User: The target is a DUF982 domain-containing protein from Mesorhizobium, possibly just one domain, and the binder is an antibody Fv. Where do they meet?

Target: MARHWFYSPVPVSCERAGMCYHVNNVERAAEELLKWTKRGPKWNYAVRICMACLADQMPTQEARKAFESAANEEGMFLTPS

Starting design: VH: EVQLVQSGAEVKKPGSSVKVSCKASGGSSLLFLVSWVRQAPGQGLEWMGGIFPIFGITNYAQKFQGRVTITADESTSTAYMELSSLRSEDTAVYYCARRDLSSSDDKGPSWGQGTLVTVSS VL: NFMLTQPHSVSESPGKTVTISCTRSSGNIIDYSVYWYQQRPGSAPTTVIYRHDERPSGVPDRFSGSIDSSSNSASLTISGLKTEDEADYYCQSSASPDFNAVFGGGTKLTVL

Predicted structure:
Amino acid sequence: MARHWFYSPVPVSCERAGMCYHVNNVERAAEELLKWTKRGPKWNYAVRICMACLADQMPTQEARKAFESAANEEGMFLTPS
Amino acid sequence: EVQLVQSGAEVKKPGSSVKVSCKASGGSSLLFLVSWVRQAPGQGLEWMGGIFPIFGITNYAQKFQGRVTITADESTSTAYMELSSLRSEDTAVYYCARRDLSSSDDKGPSWGQGTLVTVSS
Amino acid sequence: NFMLTQPHSVSESPGKTVTISCTRSSGNIIDYSVYWYQQRPGSAPTTVIYRHDERPSGVPDRFSGSIDSSSNSASLTISGLKTEDEADYYCQSSASPDFNAVFGGGTKLTVL
């Protein structure tokens, strides 16, 4: 059961129209980060921020920002929030 | 729930290194943090560093940066802390603590039994 | 960086109530989870409070945690004191964006 909900979802893995996977919370964002392969600077930051948020040491919206940047770095499809 | 068992006590000479292990059993979460905390005789708890094993991300207290290395072997569910260039002030009990970060299992850390490391000439 | 300040010792009689404070030197204590650990002599610490005021399974409800934003402090309150509550008590919190932990200096509780 997730406790760290985003104000608005982050769409990822949009391979086709109508196939966007929506990430609504930090718990799911952490699971997505685990799957990604580029693991560049935005990914590293997002992992640290999401983990801090899961530990109740960071506001959820900071995790959303960090995750969104990591998604862009990984080449995932995003829609404007 | 999660049980943490640490390696046995060690006696070390100044200038050497020690590597303490912490084996977990009973945990099911992939999202967990392992921390290392020491306690010198008669003193309080001092955080040394930690690792998120699934991501391979570590962080160390400034005091120990350059002397401590924290690793994990997920195939054996074991975390390690290695402290080098030992001094007599490193004599302490070394604890591992594990915190599951999944929302349903996040009920604070479980602690290992502690490992006494004695540094003497 | 910040510090967590605890009283060095507190004492109280069986059946009474004690409160142990934990004051954060910088950053708002409400923004960072506070944990409380009990350590009996010769034993490893155990968690008695997590996320400010929650109890793990097996911890009696006479243990409670609270936050006071005006004094920037957390408190562990133990009511109905028992002799088995005699232990050292540590608070712990963290700072963003890291998962670095900071412990208070510890409080020795004596039950007379």

Reply: The site is largely helical, with hydrophobic target residues such as L34, V47 and M51 near a loop carrying D56 and Q57. Structures and binding effects here are a prediction model's presumably sensible guesses, not measurements. Numbering runs sequentially along each chain.

User: What about heavy-chain I57D and L101V? The isoleucine rests against target R48, the leucine against target L54 and A55.

Reply: This variant is expected to be a far weaker binder than the start. It cannot be placed reliably, but both replacements remove hydrophobic surface, which may cost packing.

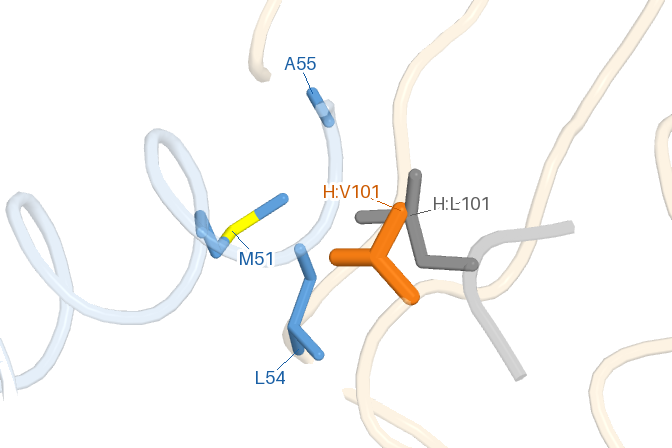
Heavy-chain L101V, old side chain gray and new orange, with target M51, L54 and A55 in blue. These views use one predicted model apiece and draw its polar contacts as dashes; the text counts only contacts that most of the models share.

User: And heavy-chain F52N with light-chain S33N? The phenylalanine touches target M51, and the serine shares a backbone hydrogen bond with target D56.

Reply: The predicted effect is negative. The new contacts are uncertain, though asparagine may cover the greasy methionine less well than a ring does.

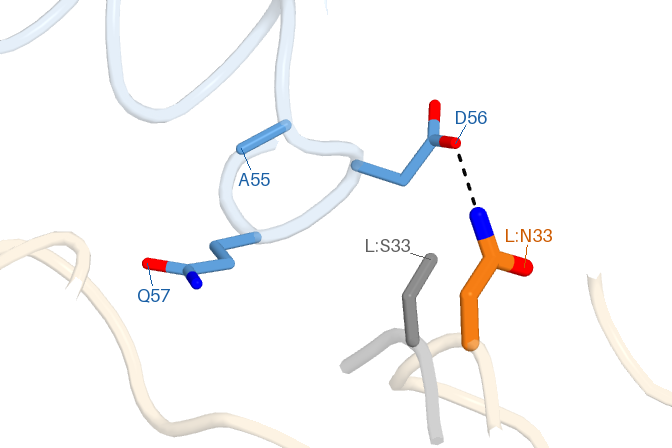
Light-chain S33N beside target A55, D56 and Q57.

User: How about heavy-chain S103I and light-chain P97D? The serine hydrogen-bonds to target M1's backbone and touches target R3. The proline grazes target R48, I49, A52 and M58.

Reply: They are expected to hurt badly. No dependable arrangement emerges, but losing a hydroxyl or placing charge near hydrophobic residues could be responsible.

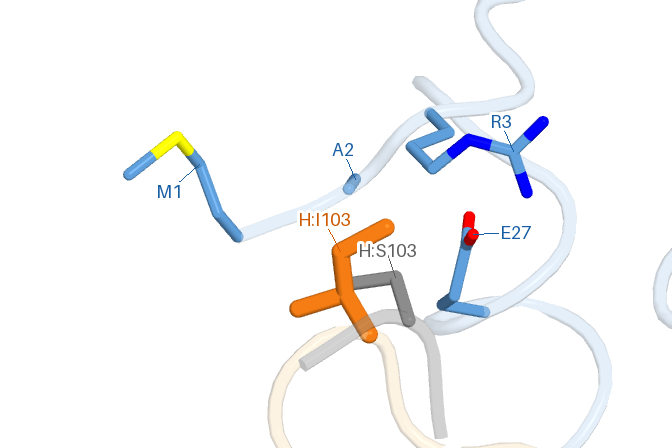
Heavy-chain S103I overlaid on the earlier pose, near target M1 and R3.

User: Suppose heavy-chain S103R comes with light-chain R51Q. The original arginine salt-bridges target D56 and lies against target R3, a like charge.

Reply: This is expected to be a weaker binder, with an uncertain pose. It may sacrifice the salt bridge while merely relocating the repulsion.

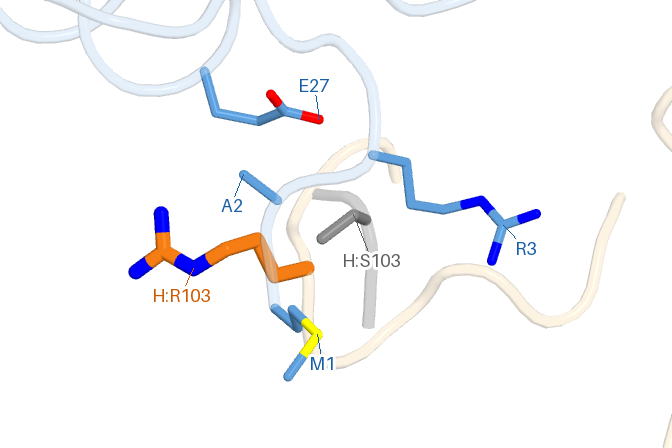
Heavy-chain S103R with target M1, R3 and E27.

User: What of light-chain D98N and N100I, where neither original residue holds a lasting contact?

Reply: The predicted effect is neutral. The isoleucine only brushes target Q57 and the new asparagine stays unengaged, so probably little is gained.

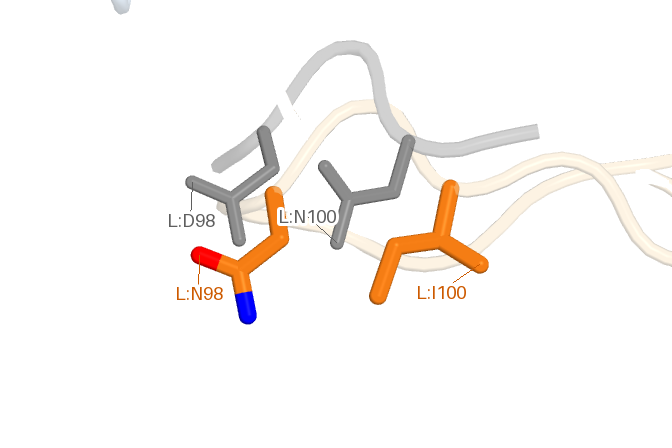
Light-chain D98N and N100I, with no target residue near enough to draw.

User: And heavy-chain N59V with light-chain A95L and S96L? The asparagine grazes target R48. The alanine brushes target Q57, whose backbone hydrogen-bonds to the serine.

Reply: Predicted binding is about unchanged, so the start remains the working design. Light-chain L96 packs against target A52, Q57 and M58, while light-chain L95 disengages. Heavy-chain V59 still grazes target R48, and heavy-chain I57 and L101 reach target W43 and M51, respectively. Extra packing perhaps offsets the lost hydrogen bond.

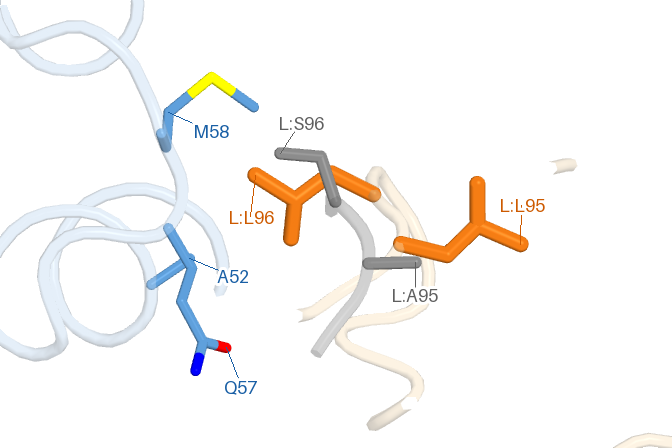
Light-chain S96L and A95L with target A52, Q57 and M58.

User: What about heavy-chain F52H with light-chain H52N and S94G? The phenylalanine touches target M51, the serine target Q57, and the light-chain histidine nothing consistently.

Reply: This is expected to be a stronger binder, and it becomes the working design. Heavy-chain H52 retains the contact with target M51, light-chain N52 stays unengaged, and light-chain G94's backbone hydrogen-bonds to target Q57. Removing a side chain may let the glutamine approach, though no replacement can be credited alone.

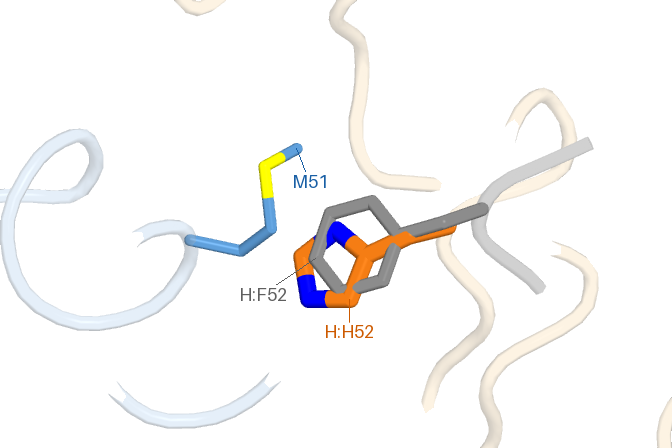
Heavy-chain F52H beside target M51.

User: From there, how do light-chain Q92R, A95T and P97M fare? The glutamine skims target Q57, the proline target M58, and the alanine both.

Reply: They are expected to hurt. The arginine loses contact, while threonine just reaches target Q57 and methionine target M58. These small shifts leave the result unexplained.

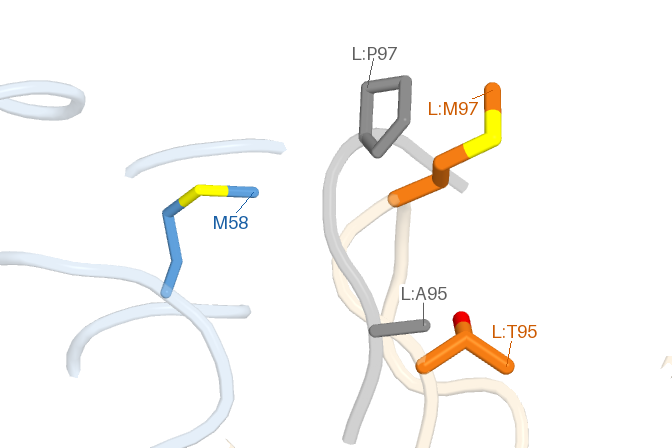
Light-chain P97M and A95T near target M58.

User: And heavy-chain L30R with light-chain A95D? The leucine has no regular partner, and the alanine skims target Q57 and M58.

Reply: They are expected neither to help nor to hurt, and are not kept. The arginine brushes target L34, the aspartate disengages, and light-chain Y35 loses a hydrogen bond to target D56. Both replaced positions seem peripheral.

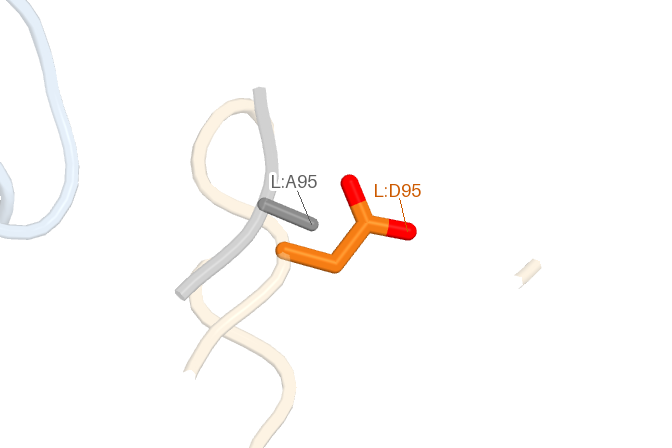
Light-chain A95D, with no target residue within drawing range.

User: Consider heavy-chain F55W with light-chain Y32N and Q92N. The phenylalanine nestles among target L33, L34, W43, V47 and M51. The tyrosine covers target Q57, M58 and P59, and the glutamine skims target Q57.

Reply: The predicted effect is negative. Tryptophan misses target L33, light-chain N32 holds only target Q57, adding a hydrogen bond, and light-chain N92 disengages. Heavy-chain L31 leaves target M51, and backbone hydrogen bonds from heavy-chain T58 to target R48 and light-chain S33 to target Q57 disappear. The bulkier ring may displace its neighbors, while asparagine covers less than tyrosine.

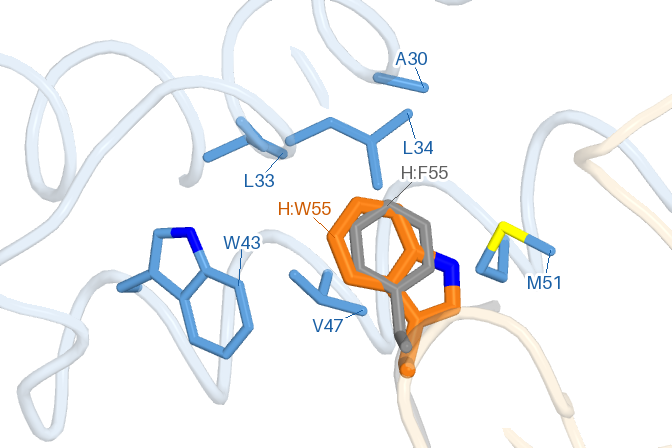
Heavy-chain F55W among target L33, L34, W43, V47 and M51.

User: What about heavy-chain I57Q and light-chain R51F? The isoleucine now touches target V47 and R48, the arginine target R3 and D56.

Reply: A much weaker binder is expected, with no trustworthy placement. Glutamine may be too polar for that packing, and phenylalanine cannot complement the aspartate's charge.

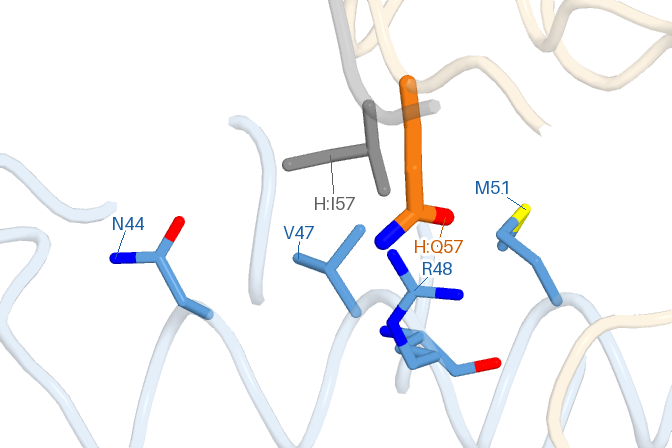
Heavy-chain I57Q near target N44, V47 and R48.

User: And heavy-chain L31I with light-chain A101Y? The leucine meets target M51, while the alanine has no stable contact.

Reply: Together they are expected to help, and both enter the working design. Isoleucine still meets target M51, and tyrosine lies against target Q57. The larger ring plausibly fills a gap, although the two contributions cannot be separated.

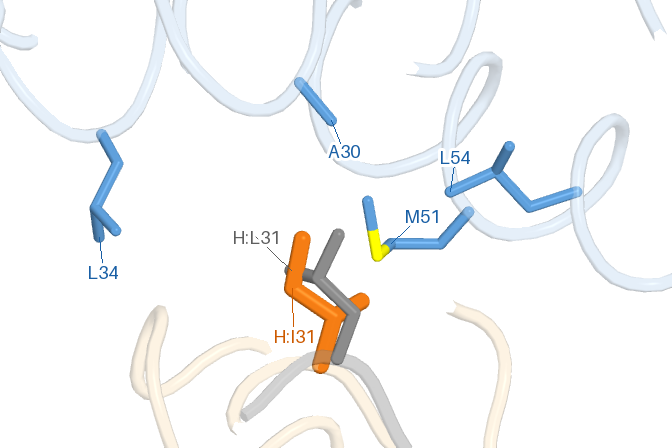
Heavy-chain L31I with target L34, M51 and L54.

User: How about heavy-chain F32Y with light-chain G94A and F99K? The heavy-chain phenylalanine is unengaged, and the glycine's backbone bonds to target Q57. Light-chain F99 spans target Y45, R48, I49, A52 and M58.

Reply: The predicted effect is strongly negative. Neither tyrosine nor lysine holds a contact, and alanine touches target Q57 without the hydrogen bond. Losing both that bond and the broad aromatic packing is the likely cause.

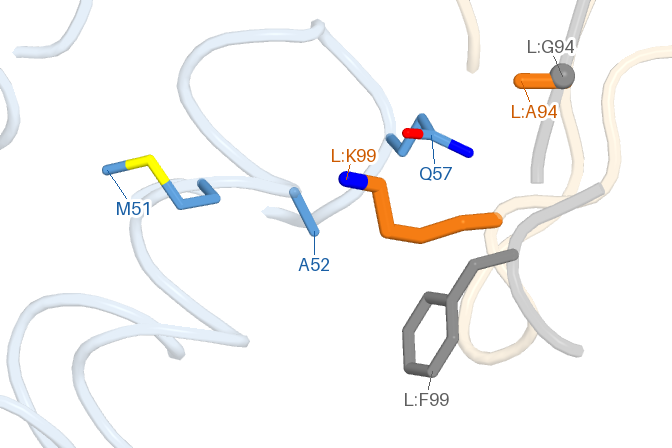
Light-chain F99K and G94A near target M51, A52 and Q57, with the old binder overlaid on the new pose.

User: What of heavy-chain F55L with light-chain Y35L and Y101S? The phenylalanine occupies its hydrophobic patch. Light-chain Y35 grazes target A55, D56 and Q57, and light-chain Y101 rests on that glutamine.

Reply: This is expected to hurt greatly. Heavy-chain L55 keeps only target L34 and V47, and both light-chain positions disengage. Light-chain F99 gains target M51, but heavy-chain T58 and N59 lose hydrogen bonds to target R48, as does heavy-chain R99 to target A55's backbone. Removing the rings probably leaves the interface underfilled.

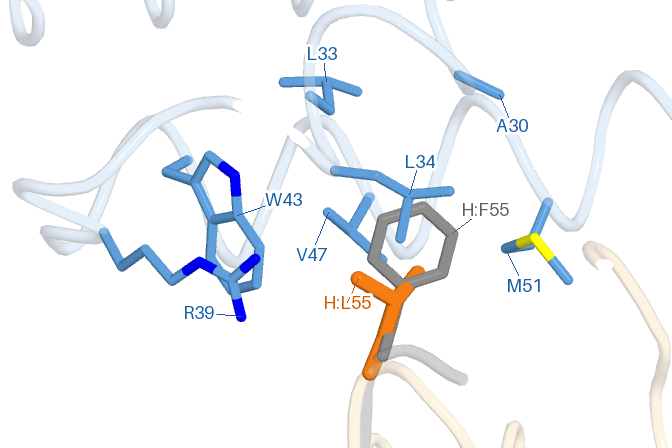
Heavy-chain F55L among target L33, L34, W43, V47 and M51.

User: And light-chain Y35F, S93T and F99Y? The tyrosine and serine both graze target Q57, and the phenylalanine spans the patch around target I49.

Reply: This variant is expected to be a weaker binder. Light-chain F35 brushes only target A55 and D56, the other two replacements make no lasting contact, and light-chain S33 loses its backbone bond to target Q57. The patch around target I49 may not accommodate an added hydroxyl.

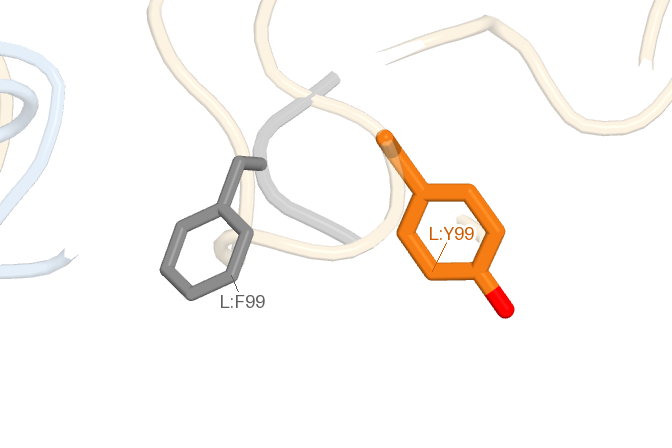
Light-chain F99Y, with the old binder overlaid on the new pose and no target residue close enough to show.

User: Which design comes out best?

Reply: The one carrying heavy-chain L31I and F52H with light-chain H52N, S94G and A101Y. It is expected to be a far stronger binder than the start, with moderate confidence in its modelled interface.

Final design: VH: EVQLVQSGAEVKKPGSSVKVSCKASGGSSLIFLVSWVRQAPGQGLEWMGGIHPIFGITNYAQKFQGRVTITADESTSTAYMELSSLRSEDTAVYYCARRDLSSSDDKGPSWGQGTLVTVSS VL: NFMLTQPHSVSESPGKTVTISCTRSSGNIIDYSVYWYQQRPGSAPTTVIYRNDERPSGVPDRFSGSIDSSSNSASLTISGLKTEDEADYYCQSGASPDFNYVFGGGTKLTVL

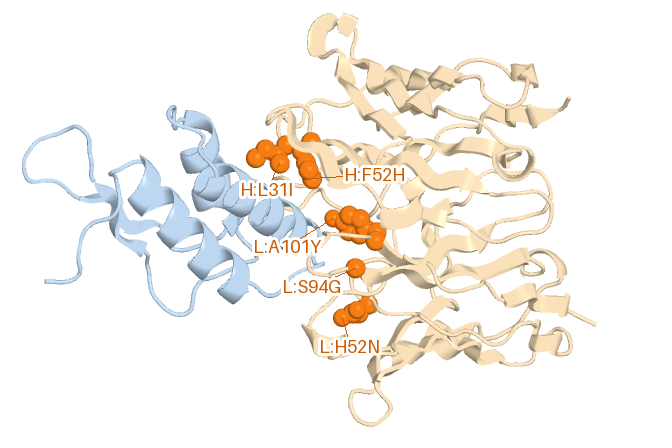
The final complex, target pale blue and binder pale orange, with side chains that differ from the start as orange spheres.

User: So what does this target want?

Reply: The predictions favor phenylalanine at heavy-chain 55 and light-chain 99, each covering a largely hydrophobic patch, supported by aliphatic heavy-chain I31, I54, I57 and L101 and a ring at heavy-chain 52. They also favor surrounding target Q57 with light-chain Y32, Y101 and the backbones of light-chain S33 and G94. Light-chain R51 pairs with target D56, while heavy-chain T58 and N59 hydrogen-bond to target R48 and heavy-chain R99 to target A55.

Because replacements came in groups, the cautions are tentative. The predictions favor leaving those phenylalanines unchanged in size and polarity, avoiding polar residues at heavy-chain 57, and keeping the positive charge at light-chain 51.